# Designing a minibinder for a Styela clava translation factor

The target is eukaryotic translation initiation factor 4 gamma 2-like isoform X2 from Styela clava, possibly a single domain of it.

Target sequence: MDLTFDLYTDPGFIIVLVSCSLDHITKHSSLAEGIERTQNPLREIKEKERQLLVEIKPVLQKFLHDKPKLQLYALYAVQVFCCNKEFPKGLLLRLFKGLYEEDVVDGRLTMCGRKMLMNSIVERGRHCFR

Starting binder: NERHEKIREFFETTARKIIAYLKEKNYPKETRLEVLELFIEAFIDYLEEFSSEDDSEESEEMLGNLKALFEKEKKESKQ

Predicted structure:
């Protein structure tokens, strides 16, 4: 019997990886010292945020490519990260969109992953129909 | 140089935190080495896309640090 543990069933590993990545991305952009977190960041800050994602996405893609279950854990880890930072204005939506647009999370994700992203957008960005 | 130093810090810090996590969870040495190989591959992908030839010596130093971490983990006597 093969006793090798399958790392790709461990959500804790993905949470560590994604948390480190998001910390790097945000500490140099939207969560840098002096940036007001309760207001939508300046366009230049949001552009730097995306540039940092593009620069580090190779490590995310190496672990998440063709792994839809791990990609769902990664989206969960983004939500946890934003929660721990007390939901800075617009950050969760920008990170979700960035991960999809930069092909870190497959656009063909299962209904569960797409539903989670869409529900998050609806809950946070659309109050006019409530 | 400052741009690459921030990326160096990211790759090295993240790799060390991941290894600490894997050790805490009692993952075998083989798994820890496999993860480090993937980090090295990802950093090579970064260097190929974003590094210029003028930055090659610093890039080799940063790659050398990740490879040294790999060799350190490989030499551990446990599992």
């Amino acid at each position: 019997m093969d006793l090798t543990f399958d790392l790709y069933t461990d959500p804790g590993f993905i949470i560590v990886l994604v948390s480190c990545s998001l910390d790097h991305i945000t500490k140099h952009s939207s969560l840098a010292e002096g940036i007001e977190r309760t207001q939508n960041p300046l366009r230049e800050i949001k552009e730097k945020e995306r540039q940092l994602l593009v620069e580090i996405k190779p490590v995310l893609q190496k672990f998440l490519h063709d792994k839809p279950k791990l990609q769902l854990y990664a989206l969960y880890a983004v939500q946890v990260f934003c929660c721990n930072k007390e939901f800075p204005k617009g950050l969760l939506l920008r990170l979700f969109k960035g991960l999809y647009e930069e092909d870190v999370v497959d656009g063909r994700l299962t209904m569960c992953g797409r539903k989670m992203l869409m529900n998050s957008i609806v809950e946070r960005g659309r109050h006019c129909f409530r | 140089n400052e741009r690459h130093e921030k990326i160096r810090e990211f790759f090295e810090t993240t790799a060390r935190k991941i290894i600490a996590y894997l050790k805490e969870k009692n993952y075998p040495k083989e798994t820890r080495l496999e993860v480090l190989e993937l980090f090295i591959e990802a950093f090579i992908d970064y260097l190929e896309e974003f590094s210029s030839e003028d930055d090659s010596e610093e890039s080799e130093e940063m790659l050398g640090n990740l490879k040294a971490l790999f060799e350190k983990e490989k030499k551990e006597s446990k599992q």

All structures here are computed, and each effect comes from comparing predicted interfaces rather than from measurement.

## The helical contacts

Problem. Binder I18, in helix 1, packs against target F13, V16 and L17, while A42, in helix 2, meets target P58 and V59. What does I18→F + A42→Y do?

Solution. Predicted affinity decreases sharply. F18 keeps the same partners, but Y42 moves to target K62 and F63, and binder V35 loses F63. The added bulk may disturb the fit, though either swap could be responsible.

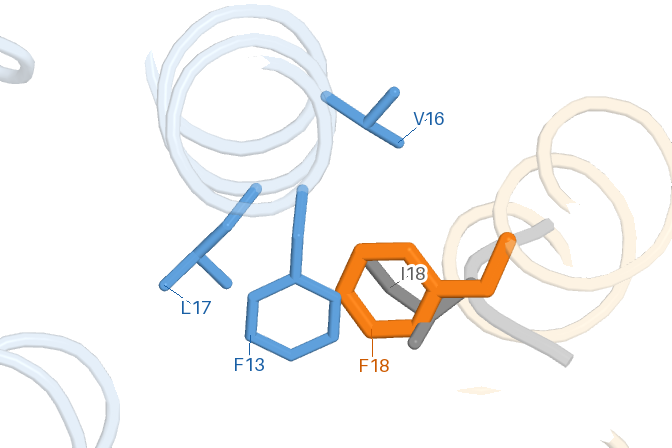
I18→F beside target F13, V16 and L17, with the old side chain gray, the new one orange and target residues blue. In every panel, a dashed line is a polar contact in that particular model; only those that persist from model to model count as bonds in the text.

Problem. How does A42→V alone fare against target P58 and V59?

Solution. Predicted affinity is essentially unchanged. Valine keeps both partners and adds target K62, while binder D45 loses its salt bridge to that lysine. These changes may cancel.

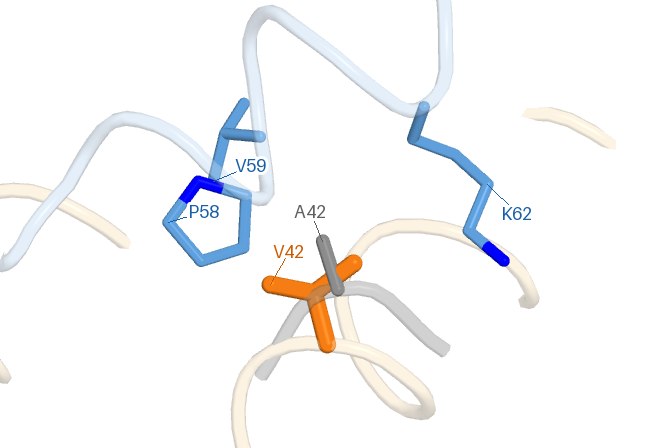
A42→V with target P58, V59 and K62.

Problem. What if that alanine on target P58 and V59 takes a charge, through A42→R?

Solution. Again there is no clear predicted change. Arginine retains both contacts but brings positive charge near target K62, whose salt bridges to binder E41 and D45 disappear. The contacts do not explain this tolerance. The starting design remains the parent sequence.

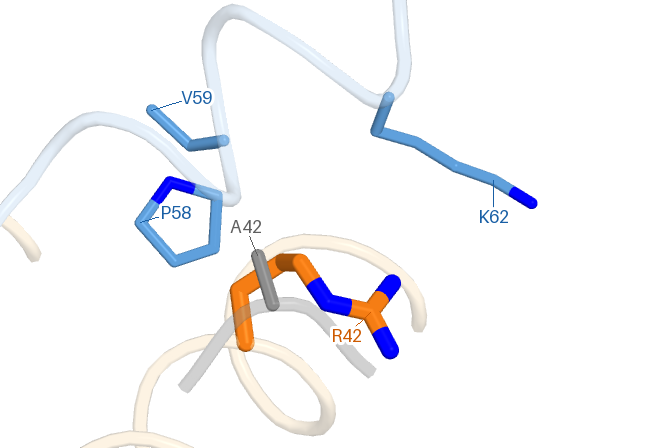
A42→R with target P58, V59 and K62.

Problem. Binder K6, in helix 1, touches target H28 near the like-charged K48. D45, in helix 2, pairs with target K62. What follows from K6→M + D45→E?

Solution. The mutant shows a predicted gain and becomes the parent sequence. M6 lies against target H24 and H28, while E45 keeps the salt bridge and reaches P58. Less repulsion and more packing could both help, but their shares cannot be separated.

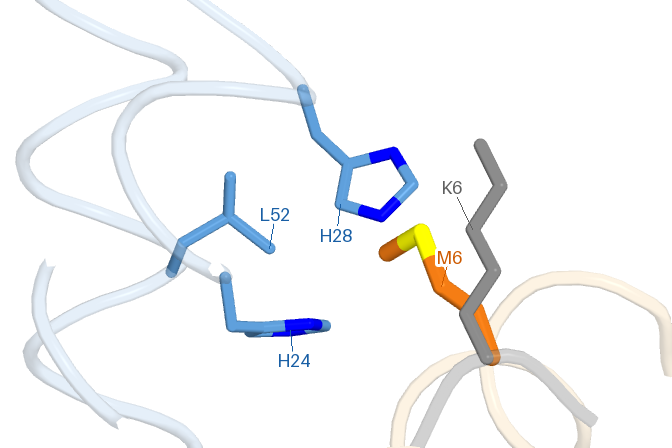
K6→M with target H24, H28 and L52.

## The target's N-terminal loop and the helical face

Problem. Binder T31, in helix 2, touches only target L7. What is the effect of T31→W?

Solution. Predicted affinity increases, and W31 joins M6 and E45 in the parent sequence. Its broad ring covers target F5, D6 and L7. Binder F10, T14 and L22 also gain contacts with target C20, L17 and L7, respectively, so tryptophan may improve the seating of helix 1 as well.

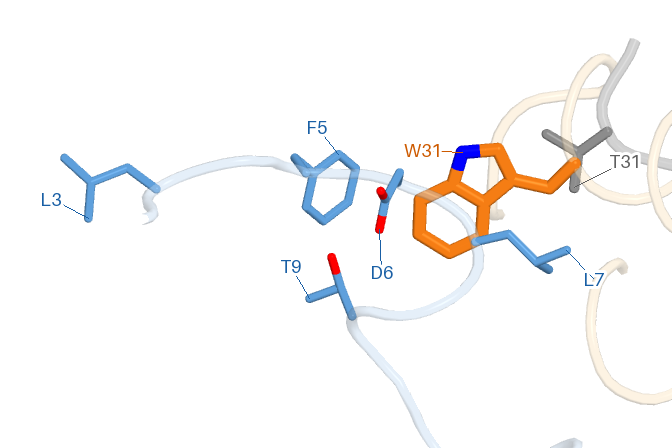
T31→W with target L3, F5, D6, L7 and T9.

Problem. Binder I7, in helix 1, rests on target E55, and E45 pairs with target K62. How does I7→K + E45→W compare?

Solution. The predicted loss is large. K7 forms a salt bridge with target E55, hydrogen-bonds to H24 and touches I56, but W45 only grazes P58 and K62. The new polar contacts apparently fail to offset the lost charge pair or isoleucine's nonpolar packing.

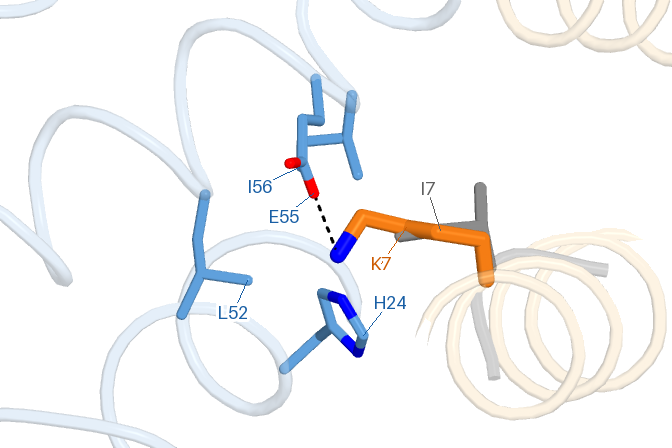
I7→K with target H24, L52, E55 and I56.

Problem. Binder W31 spans target F5, D6 and L7. What happens with W31→V?

Solution. Predicted affinity decreases. Valine reaches only F5, and the three helix 1 contacts that arrived with tryptophan vanish. Being nonpolar seems insufficient here without size.

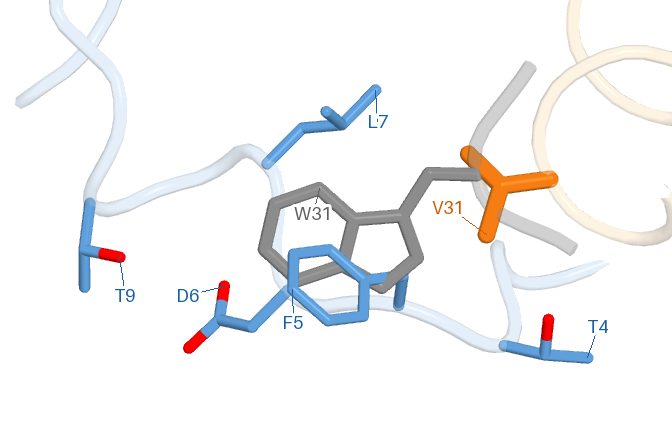
W31→V with target T4, F5, D6, L7 and T9.

## The surface around target H24

Problem. Binder F10, in helix 1, sits among target C20, S21, H24 and I56. What does F10→E do?

Solution. A large predicted loss results, and the binder can no longer be placed reliably. Glutamate probably pays heavily for burying its charge where a nonpolar ring fits.

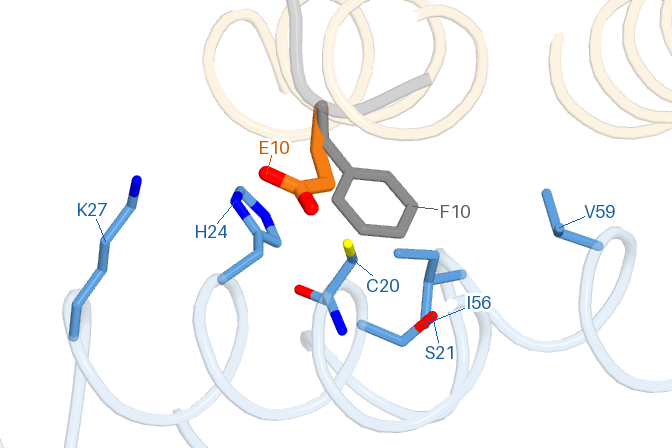
F10→E with target C20, S21, H24, K27, I56 and V59.

Problem. Binder F10 occupies that same site, while F39, in helix 2, contacts target V59 and F63. How does F10→M + F39→Y fare?

Solution. Predicted affinity falls steeply, leaving the binding arrangement uncertain. Methionine lacks the flat ring, and tyrosine adds a hydroxyl near nonpolar partners. Either could be costly.

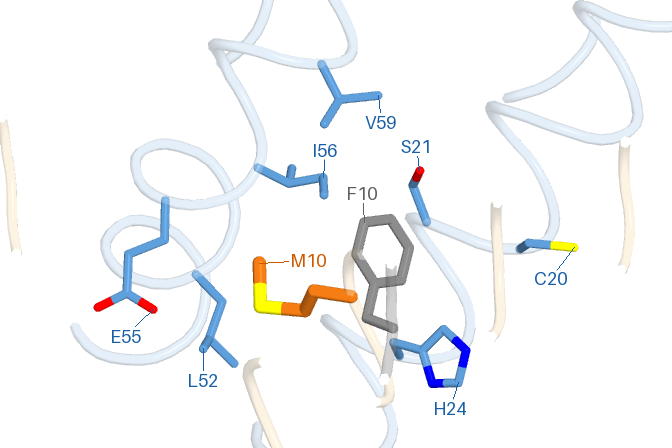
F10→M with target C20, S21, H24, L52, E55, I56 and V59.

Problem. Binder I7 touches target E55, and E45 pairs with target K62. What comes of I7→L + E45→F?

Solution. This mutant suffers a large predicted loss. Binder L7 merely brushes target H24, E55 and I56, and F45 finds no lasting partner. The missing salt bridge may contribute, but the R42 mutant tolerates losing it in the starting design, so replacing I7 may matter as much or more.

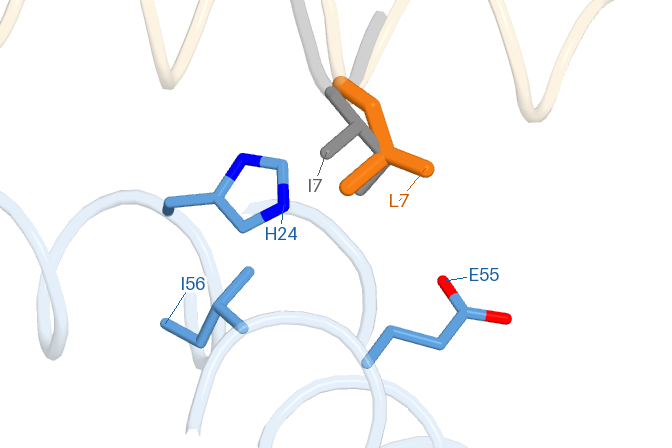
I7→L with target H24, E55 and I56.

## The region around target L7 and D10

Problem. Binder Y21, in helix 1, hydrogen-bonds to target D10 and packs against D10, G12, F13 and V16. E34, in helix 2, touches target L7. What does Y21→M + E34→V bring?

Solution. Predicted affinity decreases greatly. M21 keeps three partners but loses D10, and V34 meets target L3 instead. Binder L22 and V35 also leave target L7. The lost hydrogen bond and looser packing are both plausible causes.

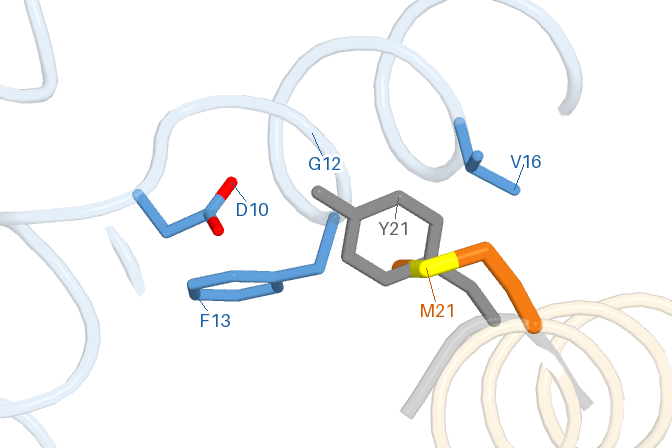
Y21→M with target D10, G12, F13 and V16.

Problem. Binder M6 contacts target H24 and H28, and W31 covers target F5, D6 and L7. What is the effect of M6→I + W31→I?

Solution. The result is a predicted loss. I6 retains only H28, and I31 touches only target T4. Both branched side chains seem to lack reach, although the cost cannot be assigned to one.

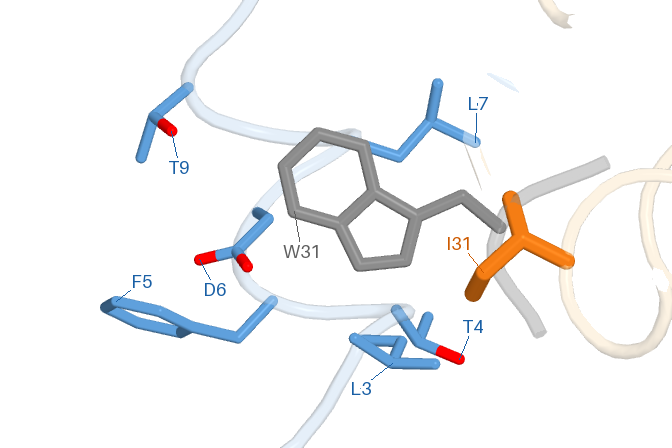
W31→I with target L3, T4, F5, D6, L7 and T9.

Problem. Binder L22, in helix 1, leans on target L7. How does L22→W change things?

Solution. Predicted affinity drops markedly. Tryptophan adds target F13, but binder Y21 stops packing against D10 and V35 loses L7. The ring likely crowds its neighbors, at a cost greater than its extra contact repays.

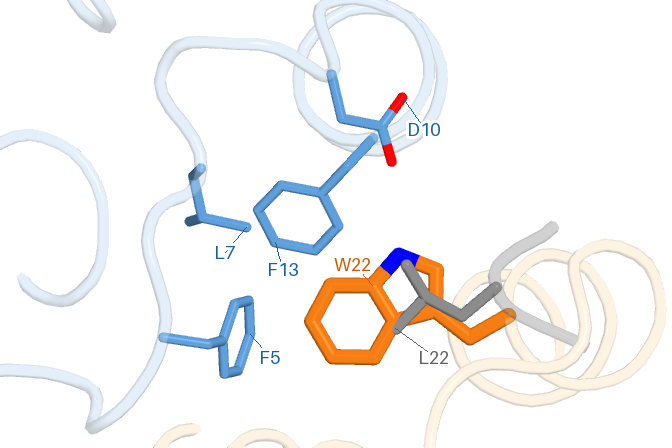
L22→W with target F5, L7, D10 and F13.

Problem. Binder R3, in helix 1, forms a salt bridge with target E55, while Y21 meets target D10, G12, F13 and V16. What follows from R3→A + Y21→N?

Solution. There is a large predicted loss. A3 has no stable contact, and N21 keeps only V16. Asparagine is polar but probably too short to replace tyrosine, and the lost salt bridge may add to the cost.

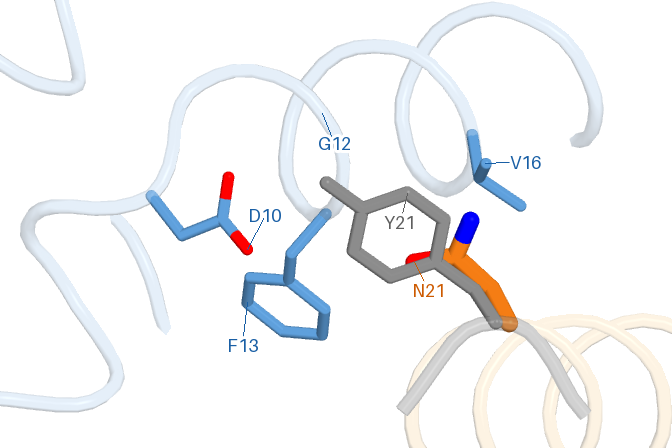
Y21→N with target D10, G12, F13 and V16.

Problem. Binder W31 lies across target F5, D6 and L7, with E34 also on L7. How does W31→T + E34→A compare?

Solution. Predicted affinity decreases. T31 keeps only L7, and A34 holds no steady contact. The helix 1 contacts gained with tryptophan disappear again, consistent with a role for its ring, though A34 may contribute.

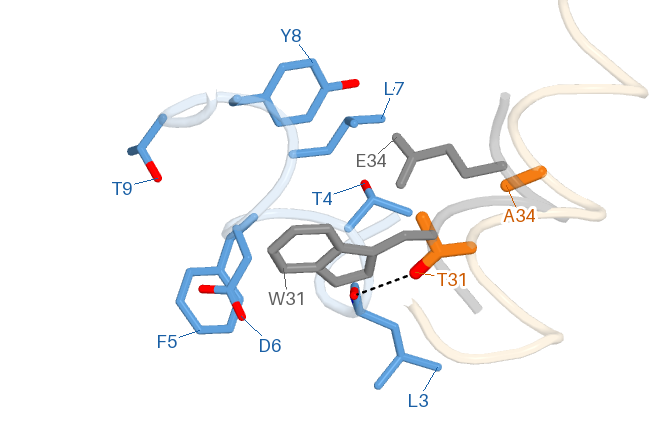
W31→T + E34→A with target L3, T4, F5, D6, L7, Y8 and T9.

## The surface around target C20

Problem. Binder F10 contacts target C20, S21, H24 and I56, and K17, also in helix 1, touches C20. What does F10→H + K17→W do?

Solution. The predicted loss is large, with no dependable placement of the binder. Histidine may be too polar for this site, or tryptophan too bulky beside it.

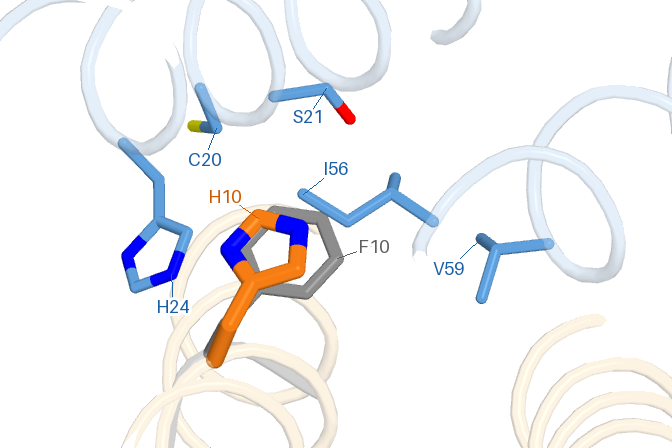
F10→H with target C20, S21, H24, I56 and V59.

## What this target wants

The best design carries K6→M + T31→W + D45→E. It shows a large predicted gain over the start, with a confidently modelled interface.

Final binder: NERHEMIREFFETTARKIIAYLKEKNYPKEWRLEVLELFIEAFIEYLEEFSSEDDSEESEEMLGNLKALFEKEKKESKQ

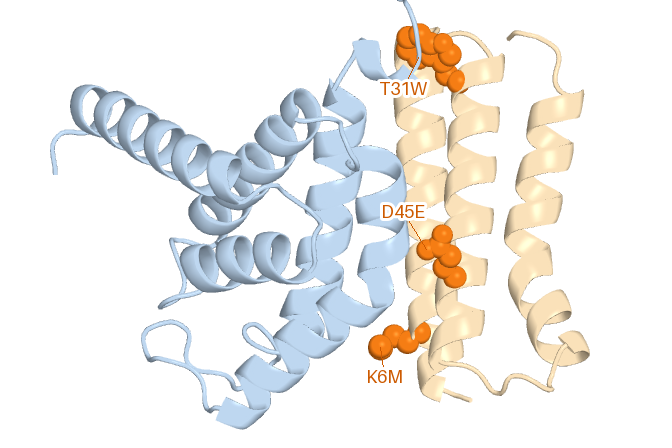
The final complex, with the target pale blue, the binder pale orange and the changed side chains as orange spheres.

The predictions favor three aromatic anchors on the binder: F10 among target C20, S21, H24 and I56; W31 across target F5, D6 and L7; and Y21 along target F13 and V16, hydrogen-bonded to D10. Single swaps support F10 and W31, whereas the case for Y21 rests on paired swaps.

Around these, the favored design keeps nonpolar I7, I18, L22 and F39, with flexible M6 against target H24 and H28. Binder R3 complements target E55, and acidic E41 and E45 face target K62, though these charges' individual value is unproven. Binder position 42 accepts alanine, valine or arginine in the starting design.

The predictions argue against a negative charge at binder position 10, smaller side chains at 31 and tryptophan at 22. With less certainty, they also disfavor replacing I7 while making 45 aromatic, or enlarging 18 and 42 together.